The target was a phage terminase small subunit of the P27 family, from Bradyrhizobium quebecense.

Target sequence: MTEHPVGNPPDHLSAETRVWWKQIAEHFDFEAYQRRVLQACAEAWDRKEQARLALVQYGLTYEDAKGMVRARPEIMIERDSRTAYLRAMRELDLEKAPPPNLRKTWEGEQPWEGQDT

Starting binder sequence: PSLEEIVDVLIEAIYRALRKRGEYIRIDRDMVREIARGLEGIKDRNILFVSLVTATGDVLDELDIEMDYDDVEDVGREALEELERRERRR

Predicted complex (target, then binder):
Amino acid sequence: MTEHPVGNPPDHLSAETRVWWKQIAEHFDFEAYQRRVLQACAEAWDRKEQARLALVQYGLTYEDAKGMVRARPEIMIERDSRTAYLRAMRELDLEKAPPPNLRKTWEGEQPWEGQDT
Amino acid sequence: PSLEEIVDVLIEAIYRALRKRGEYIRIDRDMVREIARGLEGIKDRNILFVSLVTATGDVLDELDIEMDYDDVEDVGREALEELERRERRR
């Protein structure tokens, strides 16, 4: 391991995003002060994915106790988190880097290729 | 619904919510049209509802206005109901 200025990823990040952090830190020249922005970026991605997965599992709406159709608040969490992620990526000049869920494609493979079943 | 109808109902619902808060900010119609462009032609009621809620959030962000999620959802519902009222009159 060659130590880099932004250090190791925080333990609370998802496994996928921790791998992404290490890859980004290895491939881009960061300064130590950029750790806070990188952490915000990583957290926004994880938050976006958590909201997206909740929407996949539960749908976009629900009925409240009074029978009124409500929009799940995760729709806004996903939107806000995506915006925060993209803003942080731009701040770090990483707009061309693949997102965390494509770590297998960092060296040329897509996530859907060559999967072990 | 047509793009211009969606823009109309969003602007109306957002203005109503802003007036309740004592805020009299002018809303740029072209900005709303750009935000609403993807909503044109949505037929599923729930998808249209959720899209109106997120579009409301986008408009408020452009205006630098914070609003609780429950209120943003209410604006989106109001816009949906107005679209439905307009369709019944046709």

All structures and changes in binding described here were predicted by computation, not measured.

The first variant, N46D+G57Q, changed the binder's third helix, where N46 hydrogen-bonded to target T61 and G57 only grazed target M76 and R79. The predicted outcome was a less stable complex. D46 kept the hydrogen bond and Q57 lay against target M76 and R79, but binder T54 and D58 lost their packing on target I75 and R79, respectively. The bulkier residue at 57 may have displaced its neighbours.

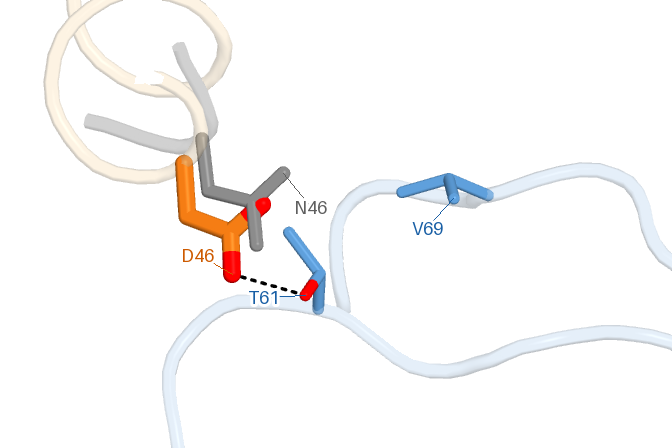
N46D beside target T61 and V69, with the old side chain in gray, the new one in orange and target residues in blue. Dashes in these pictures mark polar contacts in a single prediction; the text follows the consensus of the predictions, so the two can differ.

T54E+G57H replaced the same glycine along with T54, which rested on target I75 and R79. Within the binder, this change sharply decreased predicted affinity. No reliable bound structure emerged, so there were no new contacts to interpret. Crowding at 57 was again possible, as was a poor match between glutamate and the nonpolar target I75.

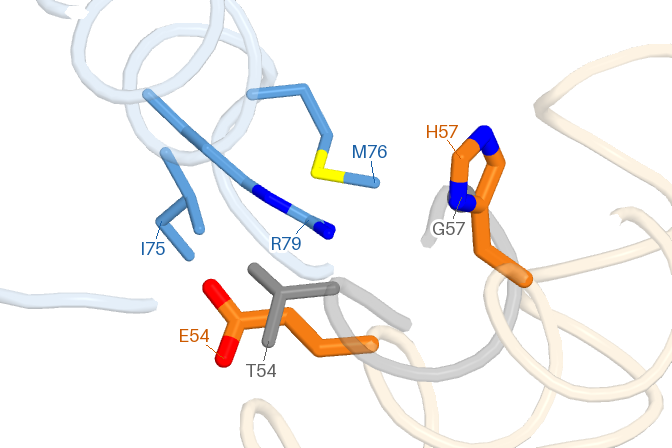
T54E+G57H with target I75, M76 and R79.

T54Q+E73Y altered that threonine and E73, on the binder's fourth helix. E73 packed against target R70 and A71, forming a salt bridge with the arginine and a hydrogen bond to the alanine's backbone. Were the binder to take on both swaps, the expected result would be a large loss of binding. The placement of the binder was uncertain, and either swap could have been responsible.

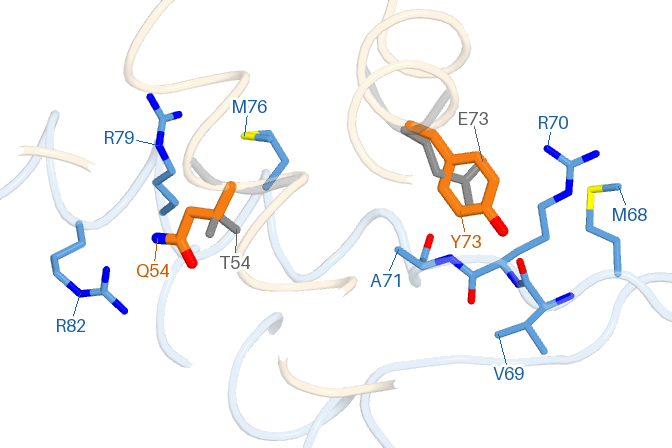
T54Q+E73Y, superimposed on the parent's pose, with target R70, A71, M76 and R79.

E73S+R77F replaced both E73 and R77, which lay against target M68 and hydrogen-bonded to the backbone of target V69. The predicted effect on binding was strongly negative, with no dependable model of the complex. Serine is short and phenylalanine has no polar group, so the pair probably could not hold the backbone of this target strand.

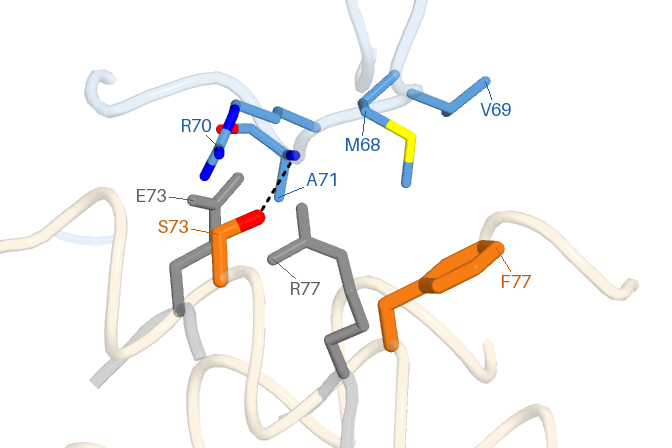
E73S+R77F with target M68, V69, R70 and A71.

V50A+T54Y changed residues a helical turn apart: V50 touched target L60 and I75, and T54 touched target I75 and R79. The variant behaved as an improved binder in the prediction and became the parent sequence. Y54 kept the threonine's partners, reached target Q110, P111 and W112, and hydrogen-bonded to target E78 and R82. A50 sat against target L60 and W112. Elsewhere, binder S51 gained a hydrogen bond to target W112, and binder D61 a salt bridge to target R87. Tyrosine's ring and hydroxyl appeared to suit this partly polar site, with alanine perhaps making room, though neither swap was tested alone.

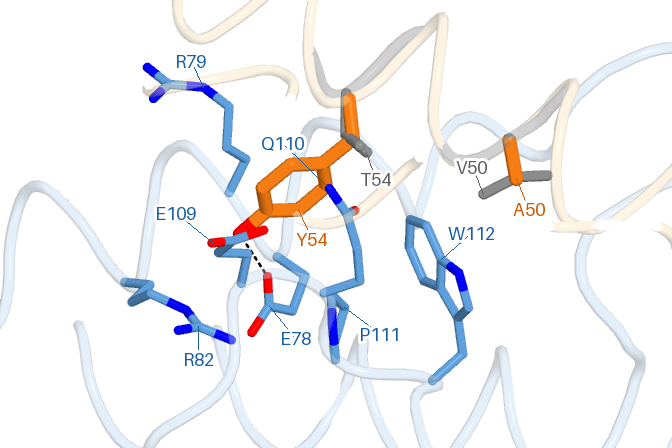
V50A+T54Y, with the two binders superimposed, near target E78, R79, R82, P111 and W112.

F49Y+Y69E changed two aromatic residues of the binder. F49 lay along target V69, R70 and A71, while Y69 packed against target A71, R72, P73 and M76 and hydrogen-bonded to the backbone of A71 and R72. The pair was predicted to weaken binding greatly and gave no trustworthy structure. Losing the well-connected ring at 69 was a plausible cause, although the added hydroxyl at 49 could also have contributed.

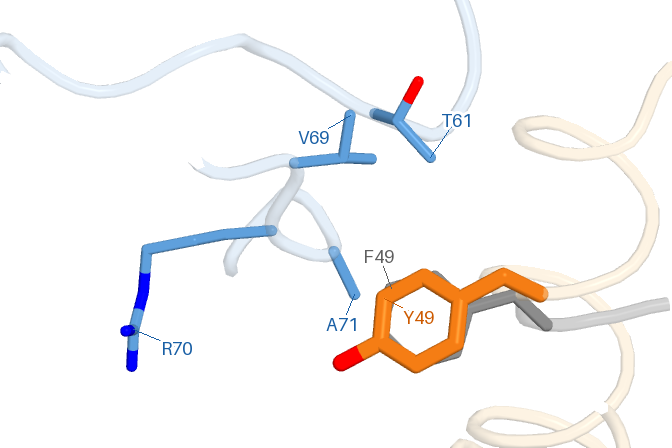
F49Y beside target T61, V69, R70 and A71.

In I47L+D61Y, the outgoing isoleucine had touched target L60 and T117, and the aspartate had formed salt bridges with target R79 and R87. The computed outcome was a destabilized complex. Y61 packed on target R79, T83 and R87 and hydrogen-bonded to R87. L47 touched target W112 instead of the isoleucine's partners, and binder S51 lost its bond to that tryptophan. A neutral ring may have been a poor exchange for an acid between arginines.

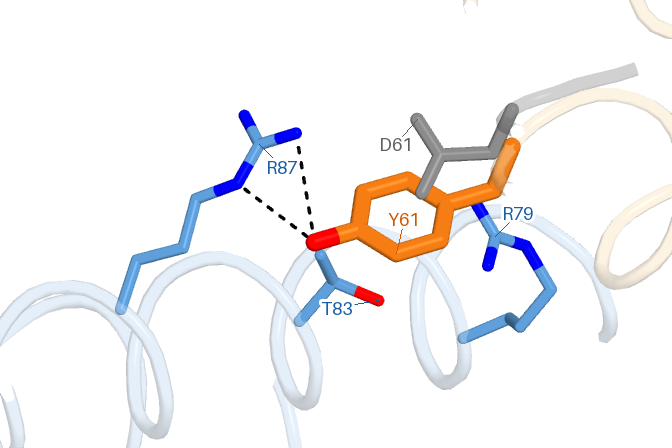
D61Y with target R79, T83 and R87.

R37H+E73L combined a swap in the binder's second helix, which had no lasting target contact at R37, with removal of the glutamate that held target R70 and A71. The change greatly decreased modelled affinity and left the binding mode unresolved. Leucine cannot hydrogen-bond through its side chain, which made position 73 the likelier cause.

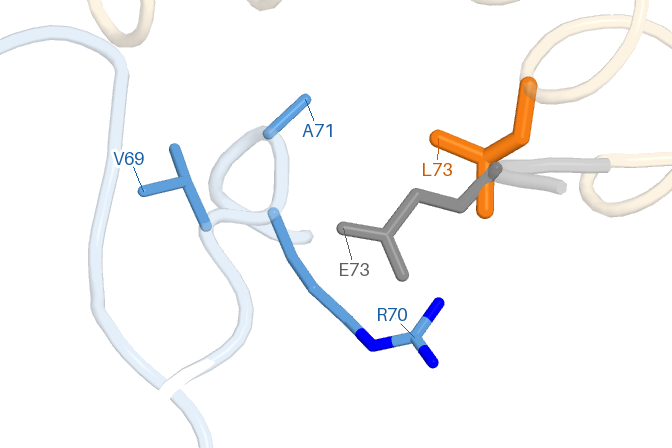
E73L near target V69, R70 and A71.

E73D+R77Y shortened that acid and replaced the arginine that touched target M68 and the V69 backbone. Adopting the pair would be expected to cost a great deal of binding. D73 kept the glutamate's contacts, and binder D74 added a salt bridge to target R70. Y77, however, only brushed target V69, and binder S51 again lost its bond to target W112. This suggested that R77's backbone hydrogen bond was valuable despite the like charge of target R70 nearby.

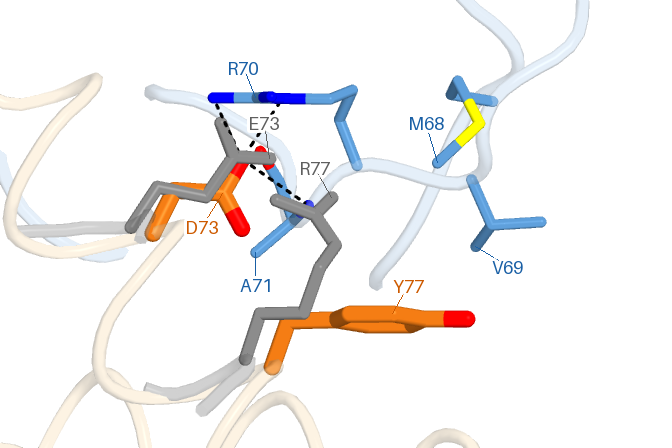
E73D+R77Y with target M68, V69, R70 and A71.

Y54E+Y69P replaced the binder tyrosine reaching from target I75 to W112 and the one lying against target A71, R72, P73 and M76. The computed effect on binding was severely negative, and no convincing complex was obtained. Both rings were gone, and proline may also have distorted the fourth helix.

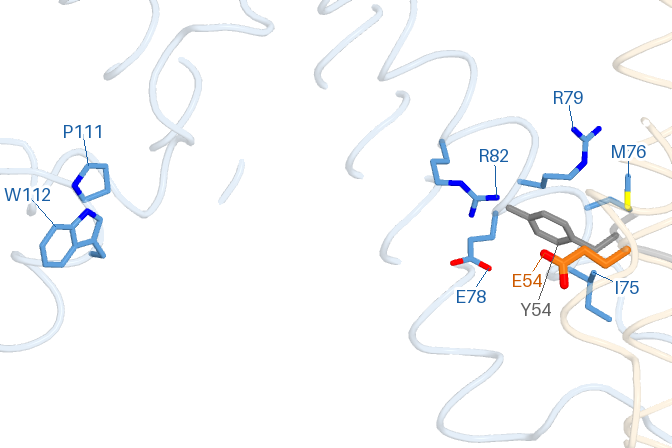
Y54E among target I75, E78, R79, R82, P111 and W112.

I47S+Y54Q changed the isoleucine on target L60 and T117, together with the tyrosine bonded to target E78 and R82. The variant was modelled as a badly compromised binder. S47 made no persistent contact, and Q54 retained only target I75. The links from binder S51 to target W112 and from binder D61 to target R87 also disappeared. Glutamine seemed unable to fill the space the ring had occupied.

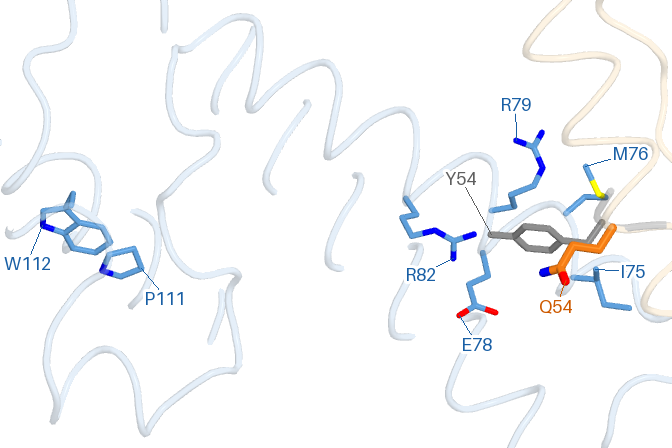
Y54Q with target I75, E78, R79, R82, P111 and W112.

D44S+E73Q neutralized two binder acids: D44, in a loop that skimmed target T117, and E73, at target R70 and A71. The pair was predicted to have little effect on binding, and the parent sequence was retained. S44 had no regular partner. Q73 lost the salt bridge but still packed on target A71 and hydrogen-bonded to its backbone. That bond probably mattered more than the charge.

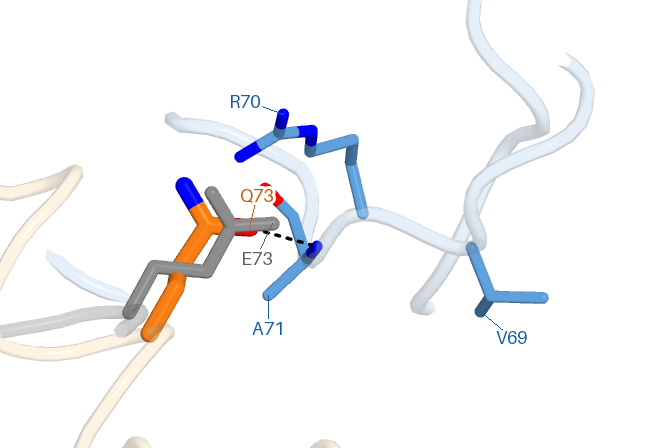
E73Q beside target V69, R70 and A71.

S51I+E73F put nonpolar side chains in place of the serine bonded to target W112 and the glutamate bonded to the target A71 backbone. The predicted outcome was a heavily destabilized complex with no well-defined arrangement. This fitted a need for a hydrogen-bond acceptor at 73, though isoleucine at 51 might also have crowded the tryptophan.

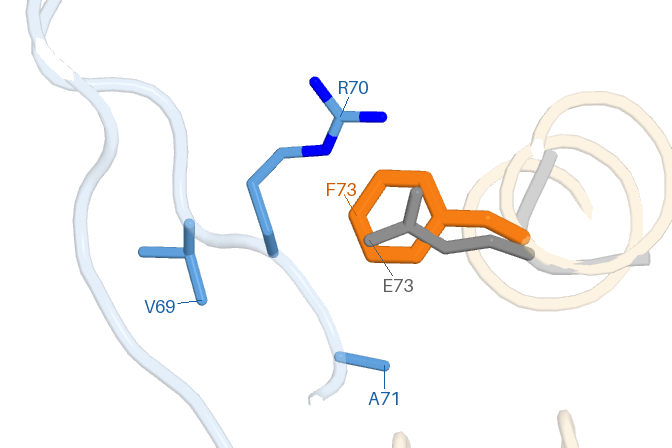
E73F, superimposed on the parent's pose, near target V69, R70 and A71.

D44E+D58S changed the loop residue that skimmed target T117 and an aspartate salt-bridged to target R79. The change increased the binder's predicted affinity, and both swaps entered the parent sequence. E44 made no stable contact, while S58 hydrogen-bonded to target R79. These contacts did not explain the gain.

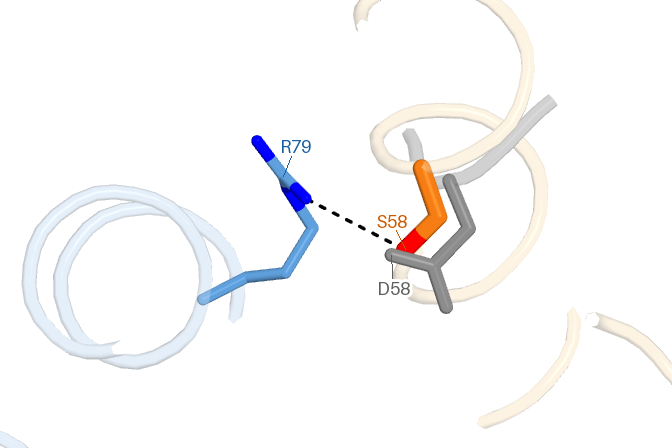
D58S next to target R79.

D70Y+R77Q replaced binder D70, in marginal contact with target R70, and the arginine at target M68 and V69. With these swaps, the expected result would be a loss of binding. Y70 found no consistent partner, and Q77 hardly reached target V69. As with tyrosine at 77, the backbone bond was missing, suggesting that arginine's length and hydrogen-bond donors were both useful.

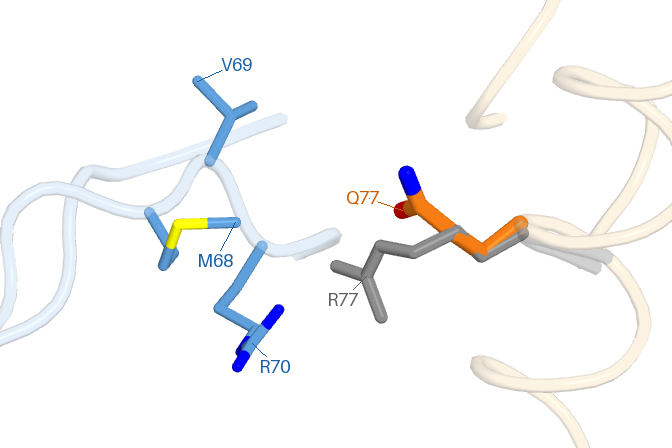
R77Q with target M68, V69 and R70.

Y54F+S58Q removed the binder hydroxyls that bonded to target E78 and R82 (from Y54) and to target R79 (from S58). The predicted effect on binding was negative. F54 packed against target I75, R79 and P111, and Q58 against target R79, but neither made a hydrogen bond. Binder N46 also lost its bond to target T61. Packing alone apparently did not make up for the polar contacts.

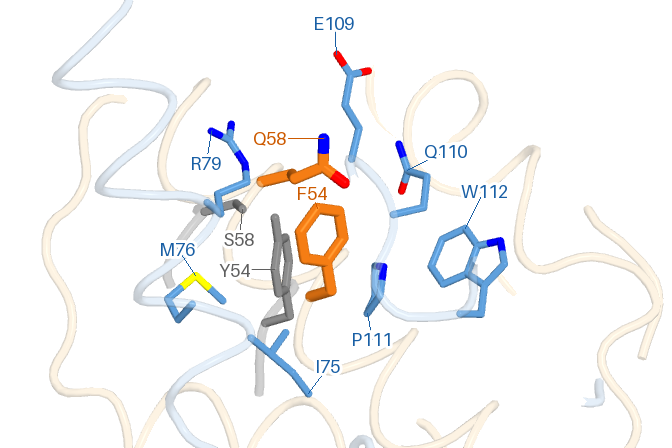
Y54F+S58Q with target I75, R79, P111 and W112.

I42M+I47N changed a binder loop residue with no sustained target contact and the isoleucine resting on target L60. The variant was predicted to be an improved binder and became the parent sequence. N47 stayed against target L60 and added hydrogen bonds to target W112 and E113, whereas M42 only grazed target Q110 and E113. The amide, which made bonds that leucine and serine had not, was the likelier contributor, although it was not tested separately.

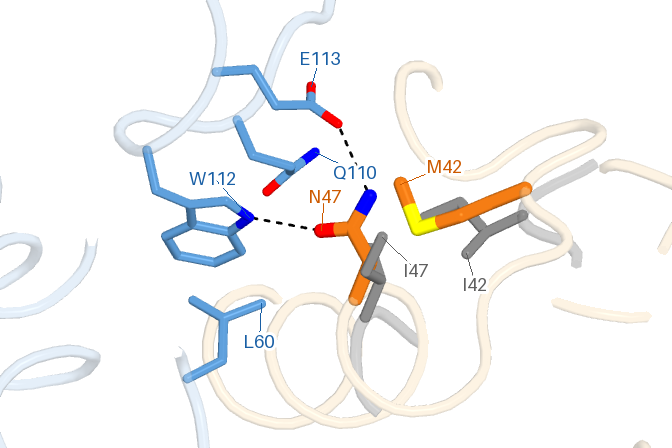
I42M+I47N with target L60, Q110, W112 and E113.

This last variant was the best overall, carrying I42M+D44E+I47N+V50A+T54Y+D58S. It had a confidently modelled interface and was predicted to bind far better than the starting binder.

Final binder sequence: PSLEEIVDVLIEAIYRALRKRGEYIRIDRDMVREIARGLEGMKERNNLFASLVYATGSVLDELDIEMDYDDVEDVGREALEELERRERRR

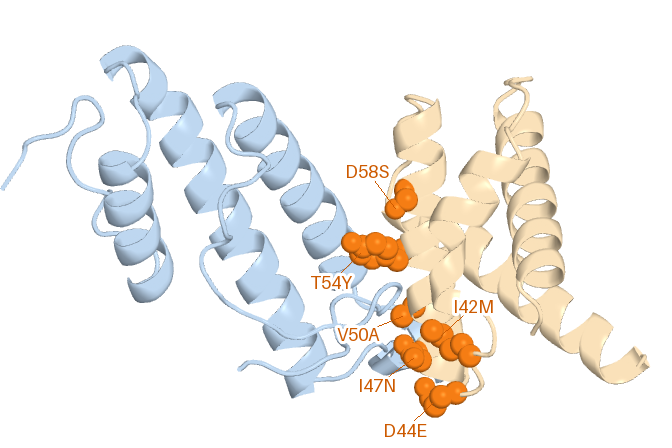
The whole final complex, with the target in pale blue, the binder in pale orange and side chains that differ from the start as orange spheres.

The predictions favored an interface carried by the binder's third and fourth helices, with the caveat that every swap was tested in a pair. On the third helix, they favored tyrosine at 54, its ring against target I75, R79, P111 and W112 and its hydroxyl at target E78 and R82. A small residue at 50 accompanied it. Asparagine suited 47, beside target W112 and E113, and an acid suited 61, facing target R79 and R87. Binder N46 and F49 remained against target T61 and A71, respectively.

On the fourth helix, the predictions favored side chains that hydrogen-bond to the target backbone from V69 to R72: tyrosine at 69, glutamate or glutamine at 73, and arginine at 77. They argued against nonpolar, aromatic or very short residues at 73, replacing Y69 or R77, enlarging G57, and putting glutamate, glutamine or phenylalanine at 54.